Scientist: A lone tryptophan sits among arginines and lysines at this site on the DUF3253 domain-containing protein from Dothideomycetidae.

The target is: MDEGARNTVEEHLRDFLAKREPPKTLCPSEVARALSAEELNSLGHANWRDAMPSIREVAWRLRAEGVCEVMQKGNPVPQNIHLEDITGPIRLRRPT

The starting 88-residue minibinder is: MKLRKATKKEKIDIATKIVDAVEEGPKPTLENIRDAIQWGIEIAKEEGLKFDLEILKIASKKLKDMNSKKAKLFNKAFKEFEKKIKSQ

Co-folded model of the target and the binder:
Amino acid sequence: MDEGARNTVEEHLRDFLAKREPPKTLCPSEVARALSAEELNSLGHANWRDAMPSIREVAWRLRAEGVCEVMQKGNPVPQNIHLEDITGPIRLRRPT
Amino acid sequence: MKLRKATKKEKIDIATKIVDAVEEGPKPTLENIRDAIQWGIEIAKEEGLKFDLEILKIASKKLKDMNSKKAKLFNKAFKEFEKKIKSQ
Repeated sequence: MDEGARNTVEEHLRDFLAKREPPKTLCPSEVARALSAEELNSLGHANWRDAMPSIREVAWRLRAEGVCEVMQKGNPVPQNIHLEDITGPIRLRRPT
Repeated sequence: MKLRKATKKEKIDIATKIVDAVEEGPKPTLENIRDAIQWGIEIAKEEGLKFDLEILKIASKKLKDMNSKKAKLFNKAFKEFEKKIKSQ
């Protein structure tokens, strides 16, 4: 994923995080569905579902930077768990 | 914390998020689908909304239209949840 595409996804994700007040969370699919047709085309995607891996990658990077928390089953995902090891749905939240 | 009845639009929104979780996660198992349903319950609660069985009916129909195998697993988890609700 090139830097321009990453910046687009990150901008949307940061907007959602800013608007969604803890303890509320957001779903990665909300970010993907917010991408315009033009933004999806710039990312090389035909639909929002194709953007989901990119959203997850950006979310993990922002998590490492302390910008968001990744949650499963109501708990923060442990720091030793990597993106490729995650099973099941995740949620994103600003750090408390 | 008092929960209100979800509108039809809100029910569809929550159902869509459940379906998205089922479709975009790792290969679904019954456990992963149960987690997606529980996640939908938590989303409703975060929005101050009562979670009702219509939300799961909408999600089931959406999955059936997209992927019959995942729809079968979803219906299994749906029946479990339905029994749990009726016993309360």

Colleague: Every structure and binding outcome here is computed from a model, not measured.

Scientist: The first step is N32S/D35Y. Binder Asn32 grazes target Gly88 and Pro89, and Asp35 grazes target Lys73. What does this do to binding?

Colleague: Predicted binding weakens, and no reliable pose emerges. Those faint contacts don't explain the loss. The start remains our working design, which each step builds on until something improves it.

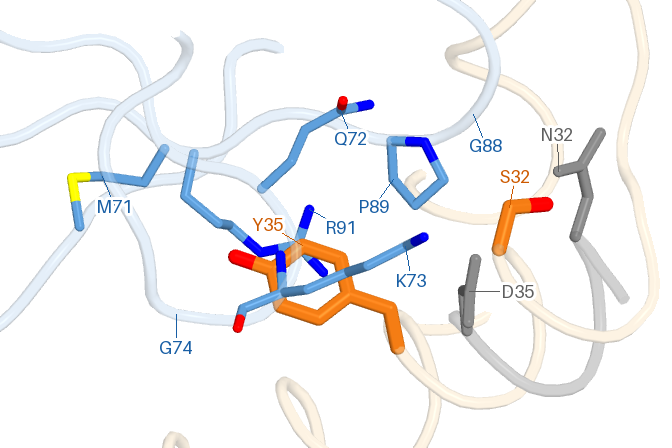
N32S/D35Y near target Lys73, Gly88 and Pro89, with old side chains gray, new ones orange and target residues blue. Dashes in these pictures mark polar contacts in a single prediction; the discussion ignores those that don't recur across predictions.

Scientist: Binder Asp20 rests against target Ser29 and Trp48 and forms a salt bridge with Arg33. Is D20K a gain or a loss?

Colleague: A predicted loss, with no dependable pose. Lysine probably turns attraction to that arginine into repulsion.

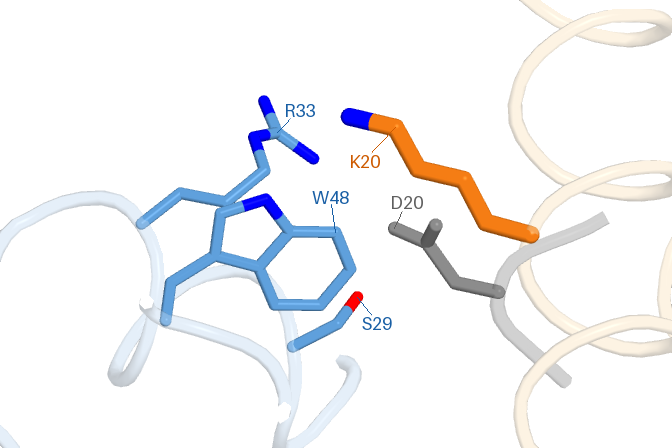
D20K beside target Ser29, Arg33 and Trp48.

Scientist: Binder Glu23 and Glu47 make no lasting target contact. Does E23F/E47N weaken or strengthen binding?

Colleague: It strengthens predicted binding, and both replacements are kept. Phe23 lies against target Arg49, while Asn47 has no steady partner. Aromatic rings suit arginine's flat charged group, though neither replacement can be credited alone.

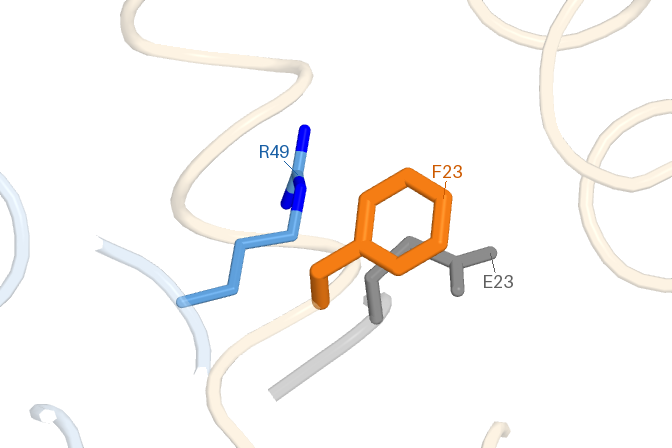
E23F beside target Arg49.

Scientist: Binder Glu46 leans on target Lys24. Would E46L tighten the grip?

Colleague: No, the modelled grip is far weaker, with no trustworthy pose. Leucine removes a negative charge that likely suits this basic patch.

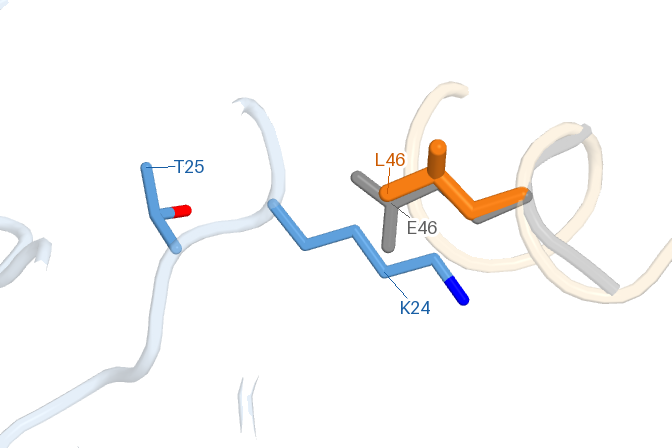
E46L overlaid on the earlier pose, near target Lys24 and Thr25.

Scientist: Binder Trp39 contacts target Cys27, Glu30 and Arg91. What follows from W39V?

Colleague: Predicted binding becomes far stronger, so Val39 joins the working design. It sits against target Pro89 and Arg91. Binder Lys17 now meets target Cys27, Asp20 hydrogen-bonds to target Ser29, and Asp35 forms a salt bridge with target Lys73, although Asn32 loses its packing against target Pro89. The bulky tryptophan may have kept the helices from settling.

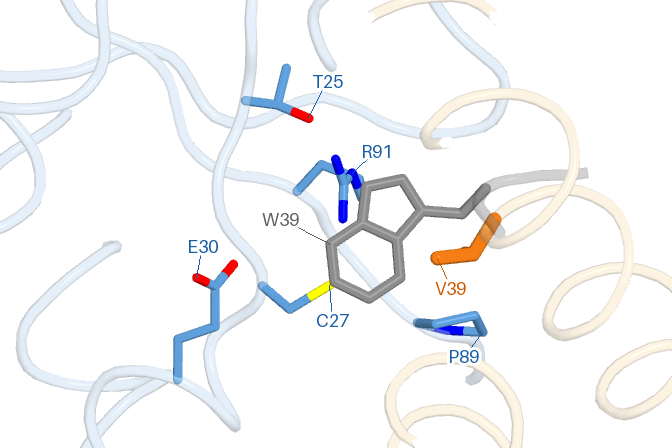
W39V among target Cys27, Glu30, Pro89 and Arg91.

Scientist: Binder Glu24 touches target Pro28, Met52 and Pro89, pairs with Arg56's charge and hydrogen-bonds to Ile90's backbone. Binder Ile43 rests on target Arg91. Is E24Y/I43W a gain or a loss?

Colleague: A loss, by prediction. Tyr24 contacts target Met52, Gly88 and Pro89 and hydrogen-bonds to Arg56, but the salt bridge and backbone bond vanish, a plausible cost. Trp43 only skims the surface, and binder Glu42 trades target Lys73 and Gly74 for Arg91.

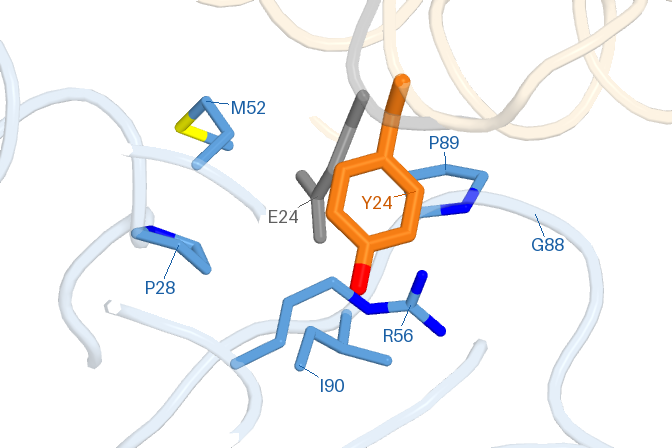
E24Y among target Met52, Arg56, Pro89 and Ile90.

Scientist: Does I43V, trimming the binder isoleucine against target Arg91, weaken or strengthen binding?

Colleague: Neither; predicted binding is about steady, and Ile43 stays. Valine brushes target Cys27 and Arg91, while binder Asn32 picks up target Thr87 and Gly88. The missing carbon apparently matters little.

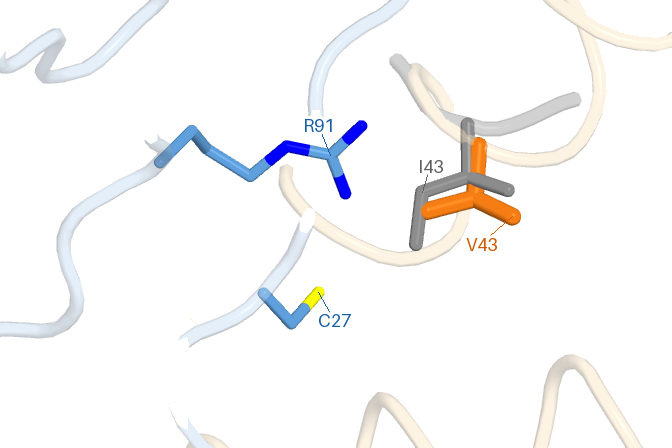
I43V near target Cys27 and Arg91.

Scientist: Next is T16G/F23W/E24R/E46D. Binder Thr16 grazes target Arg33, Phe23 meets target Arg49, and Glu24 pairs with target Arg56. Binder Glu46 now touches target Lys24, hydrogen-bonds to Thr25's side chain and backbone, and forms a salt bridge with Arg91. Would the grip strengthen?

Colleague: No, it is predicted to weaken greatly, leaving no reliable pose. Arginine facing target Arg56 is one suspect, and glycine can loosen a helix, but the four effects cannot be separated.

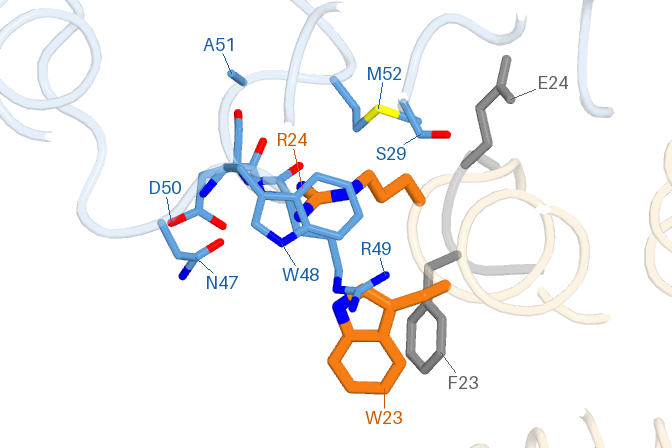
F23W/E24R overlaid on the earlier pose, near target Trp48, Arg49 and Met52.

Scientist: Binder Glu42 contacts target Lys73 and hydrogen-bonds to Gly74's backbone, while Glu46 holds target Thr25 and Arg91. What is the consequence of E42T/E46D?

Colleague: Computed binding becomes weaker. Thr42 has no steady partner, and Asp46 holds only target Lys24, partly through a backbone hydrogen bond. Binder Asn32 and Asp35 gain some packing, but the shortened side chains probably lack reach.

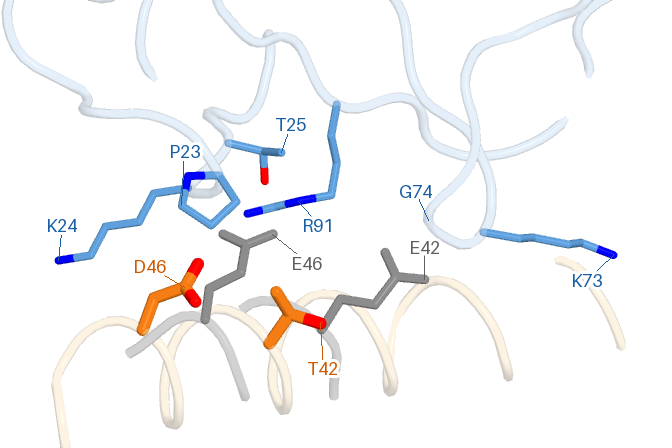
E42T/E46D near target Lys24, Thr25, Lys73, Gly74 and Arg91.

Scientist: D20E/E46R changes the binder's salt-bridge partners for target Arg33 and Arg91. Gain or loss?

Colleague: A large predicted loss, without a credible pose. Arg46 may be repelled by the basic patch, and Glu20 may be too long despite keeping its charge.

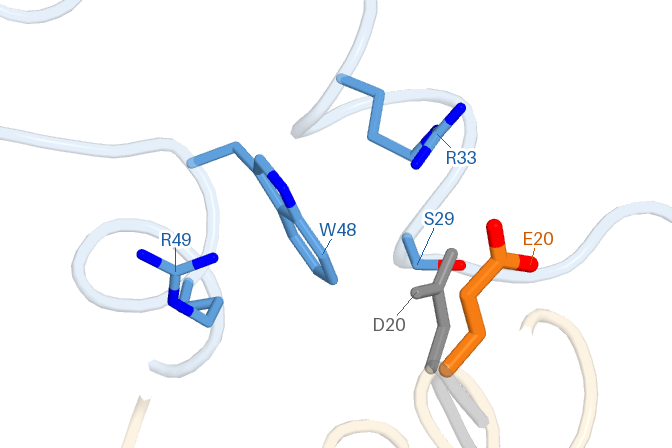
D20E beside target Ser29, Arg33 and Trp48.

Scientist: Binder Glu31 just reaches target Lys73, and Glu42 engages target Lys73 and Gly74. Does E31Y/E42W weaken or strengthen binding?

Colleague: It weakens modelled binding. Tyr31 finds no lasting contact. Trp42 lies against both target residues but loses the backbone hydrogen bond. Removing two acids near a lysine may also hurt.

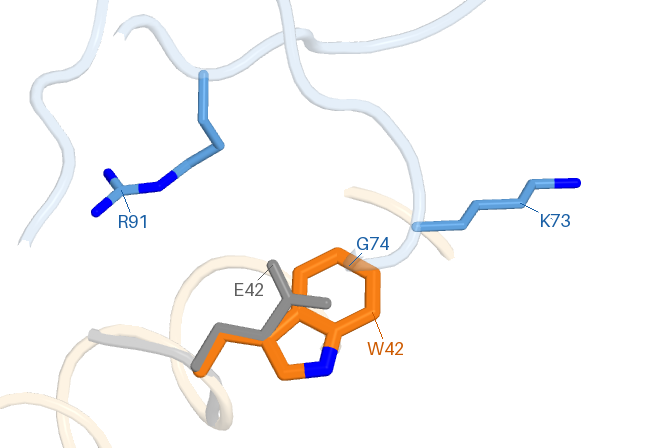
E42W near target Lys73, Gly74 and Arg91.

Scientist: Binder Phe23 rests on target Arg49, and Glu24 bonds to target Arg56 and Ile90. Would F23M/E24K improve the grip?

Colleague: No, the expected grip is much weaker, and the pose is uncertain. A positive charge facing target Arg56 is again a likely culprit, though losing the ring could contribute.

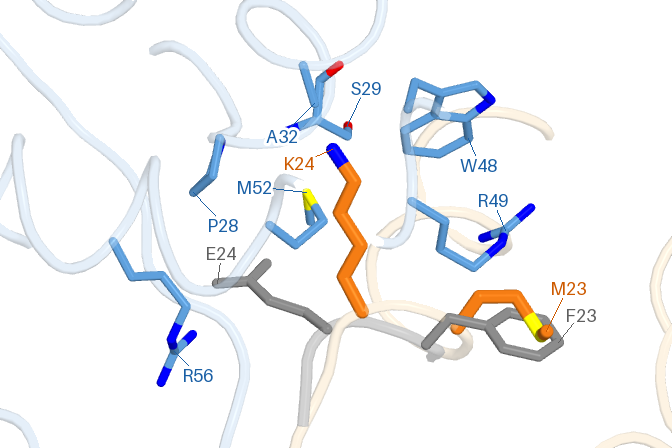
F23M/E24K overlaid on the earlier pose, near target Arg49, Met52 and Arg56.

Scientist: Binder Val19 and Lys70 have no steady contacts, Pro26 brushes target Thr87, and Met66 brushes target Arg49. What does V19A/P26G/M66E/K70I do?

Colleague: Predicted binding becomes stronger, and all four enter the working design. Glu66 forms a salt bridge with target Arg49, which Ala19 grazes; Gly26 and Ile70 have no steady partners. Binder Lys17 gains a salt bridge with target Glu30, and Glu42 replaces Ile43 against target Arg91. The new charge pairs plausibly help, though no replacement is isolated.

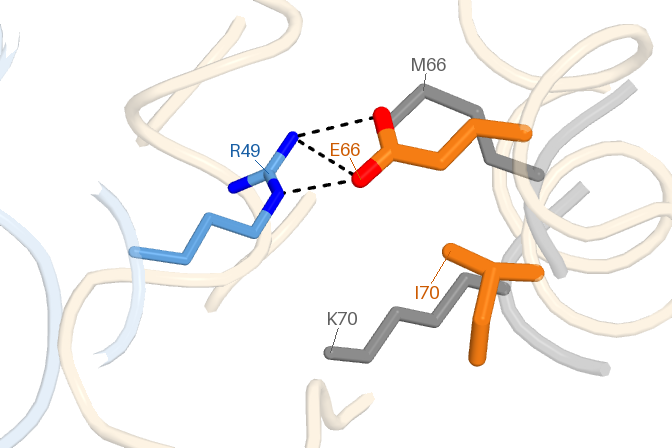
M66E/K70I with target Arg49.

Scientist: Binder Asp20 bonds to target Ser29 and Arg33, and Glu46 to target Thr25 and Arg91. Is D20Q/E46D a gain or a loss?

Colleague: A heavy loss in the prediction. Gln20 keeps the hydrogen bond and packing but loses the salt bridge, while Asp46 merely skims target Pro23, Lys24 and Thr25. Binder Glu24 and Glu42 also lose contacts with target arginines. Both charge and reach seem to matter.

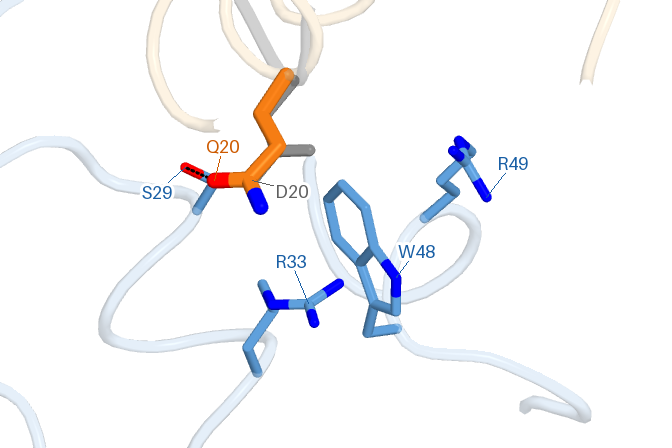
D20Q beside target Ser29, Arg33 and Trp48.

Scientist: Binder Glu24, Glu46 and Glu66 pair with target Arg56, Arg91 and Arg49 respectively, and Asn32 grazes the target's Pro89 loop. Does E24I/N32L/E46F/E66W weaken or strengthen binding?

Colleague: It sharply weakens predicted binding. Ile24 meets target Trp48 and Met52, Leu32 target Pro89, and Phe46 target Pro23, while Trp66 finds nothing steady. Hydrophobic contact apparently cannot repay the lost polar bonds.

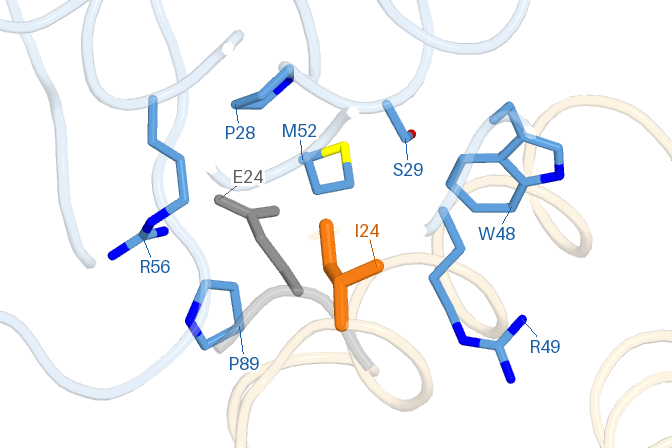
E24I among target Trp48, Met52 and Arg56.

Scientist: Binder Ala19 grazes target Arg49, and Phe23 lies against it. Would A19V/F23K strengthen the grip?

Colleague: No, computed binding stays roughly where it was, so neither is kept. Val19 has no steady contact, and binder Lys17 loses its salt bridge. Lys23 rests against target Arg49 despite their like charges, suggesting a ring is not essential here.

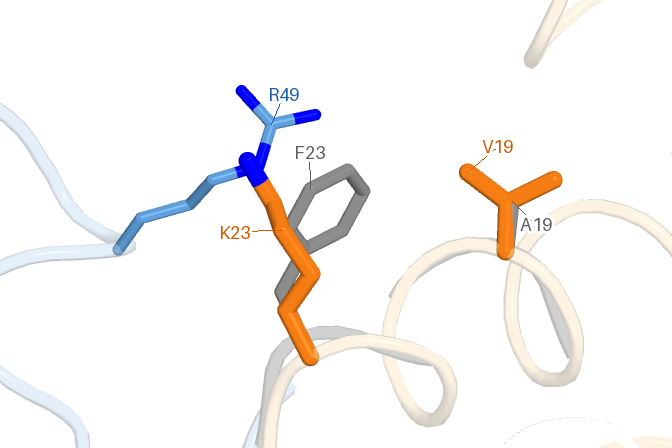
A19V/F23K near target Arg49.

Scientist: Which design comes out best?

Colleague: The one carrying V19A/E23F/P26G/W39V/E47N/M66E/K70I, with a confidently modelled interface and far better predicted binding than the start.

Its sequence is: MKLRKATKKEKIDIATKIADAVFEGGKPTLENIRDAIQVGIEIAKENGLKFDLEILKIASKKLKDENSKIAKLFNKAFKEFEKKIKSQ

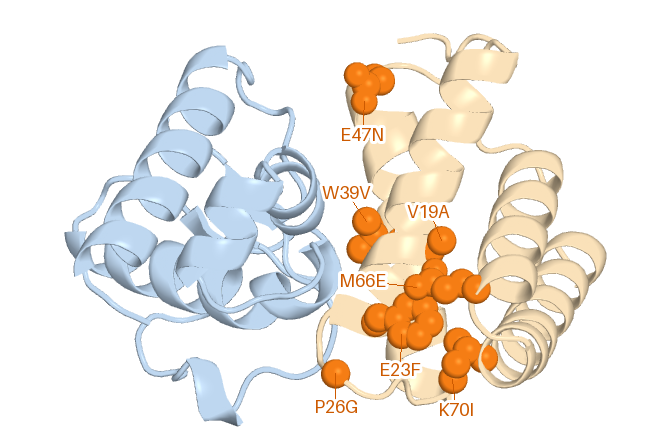
The final complex, with the target pale blue, the binder pale orange and side chains changed from the start as orange spheres.

Scientist: So what does this target want from a binder?

Colleague: The predictions favor acids of suitable length facing its positive charges: binder Asp20 for target Arg33, Glu24 for target Arg56, and Glu42 and Glu46 for target Arg91, each also making hydrogen bonds nearby. Binder Asp35, Glu66 and Lys17 add salt bridges to target Lys73, Arg49 and Glu30 respectively.

They also favor a compact hydrophobic residue at binder position 39, against target Pro89, and a side chain at 23 that can lie along target Arg49. They disfavor tryptophan at 39 and reversing, neutralizing or resizing the central acids, though much of the evidence on those acids comes from combined replacements.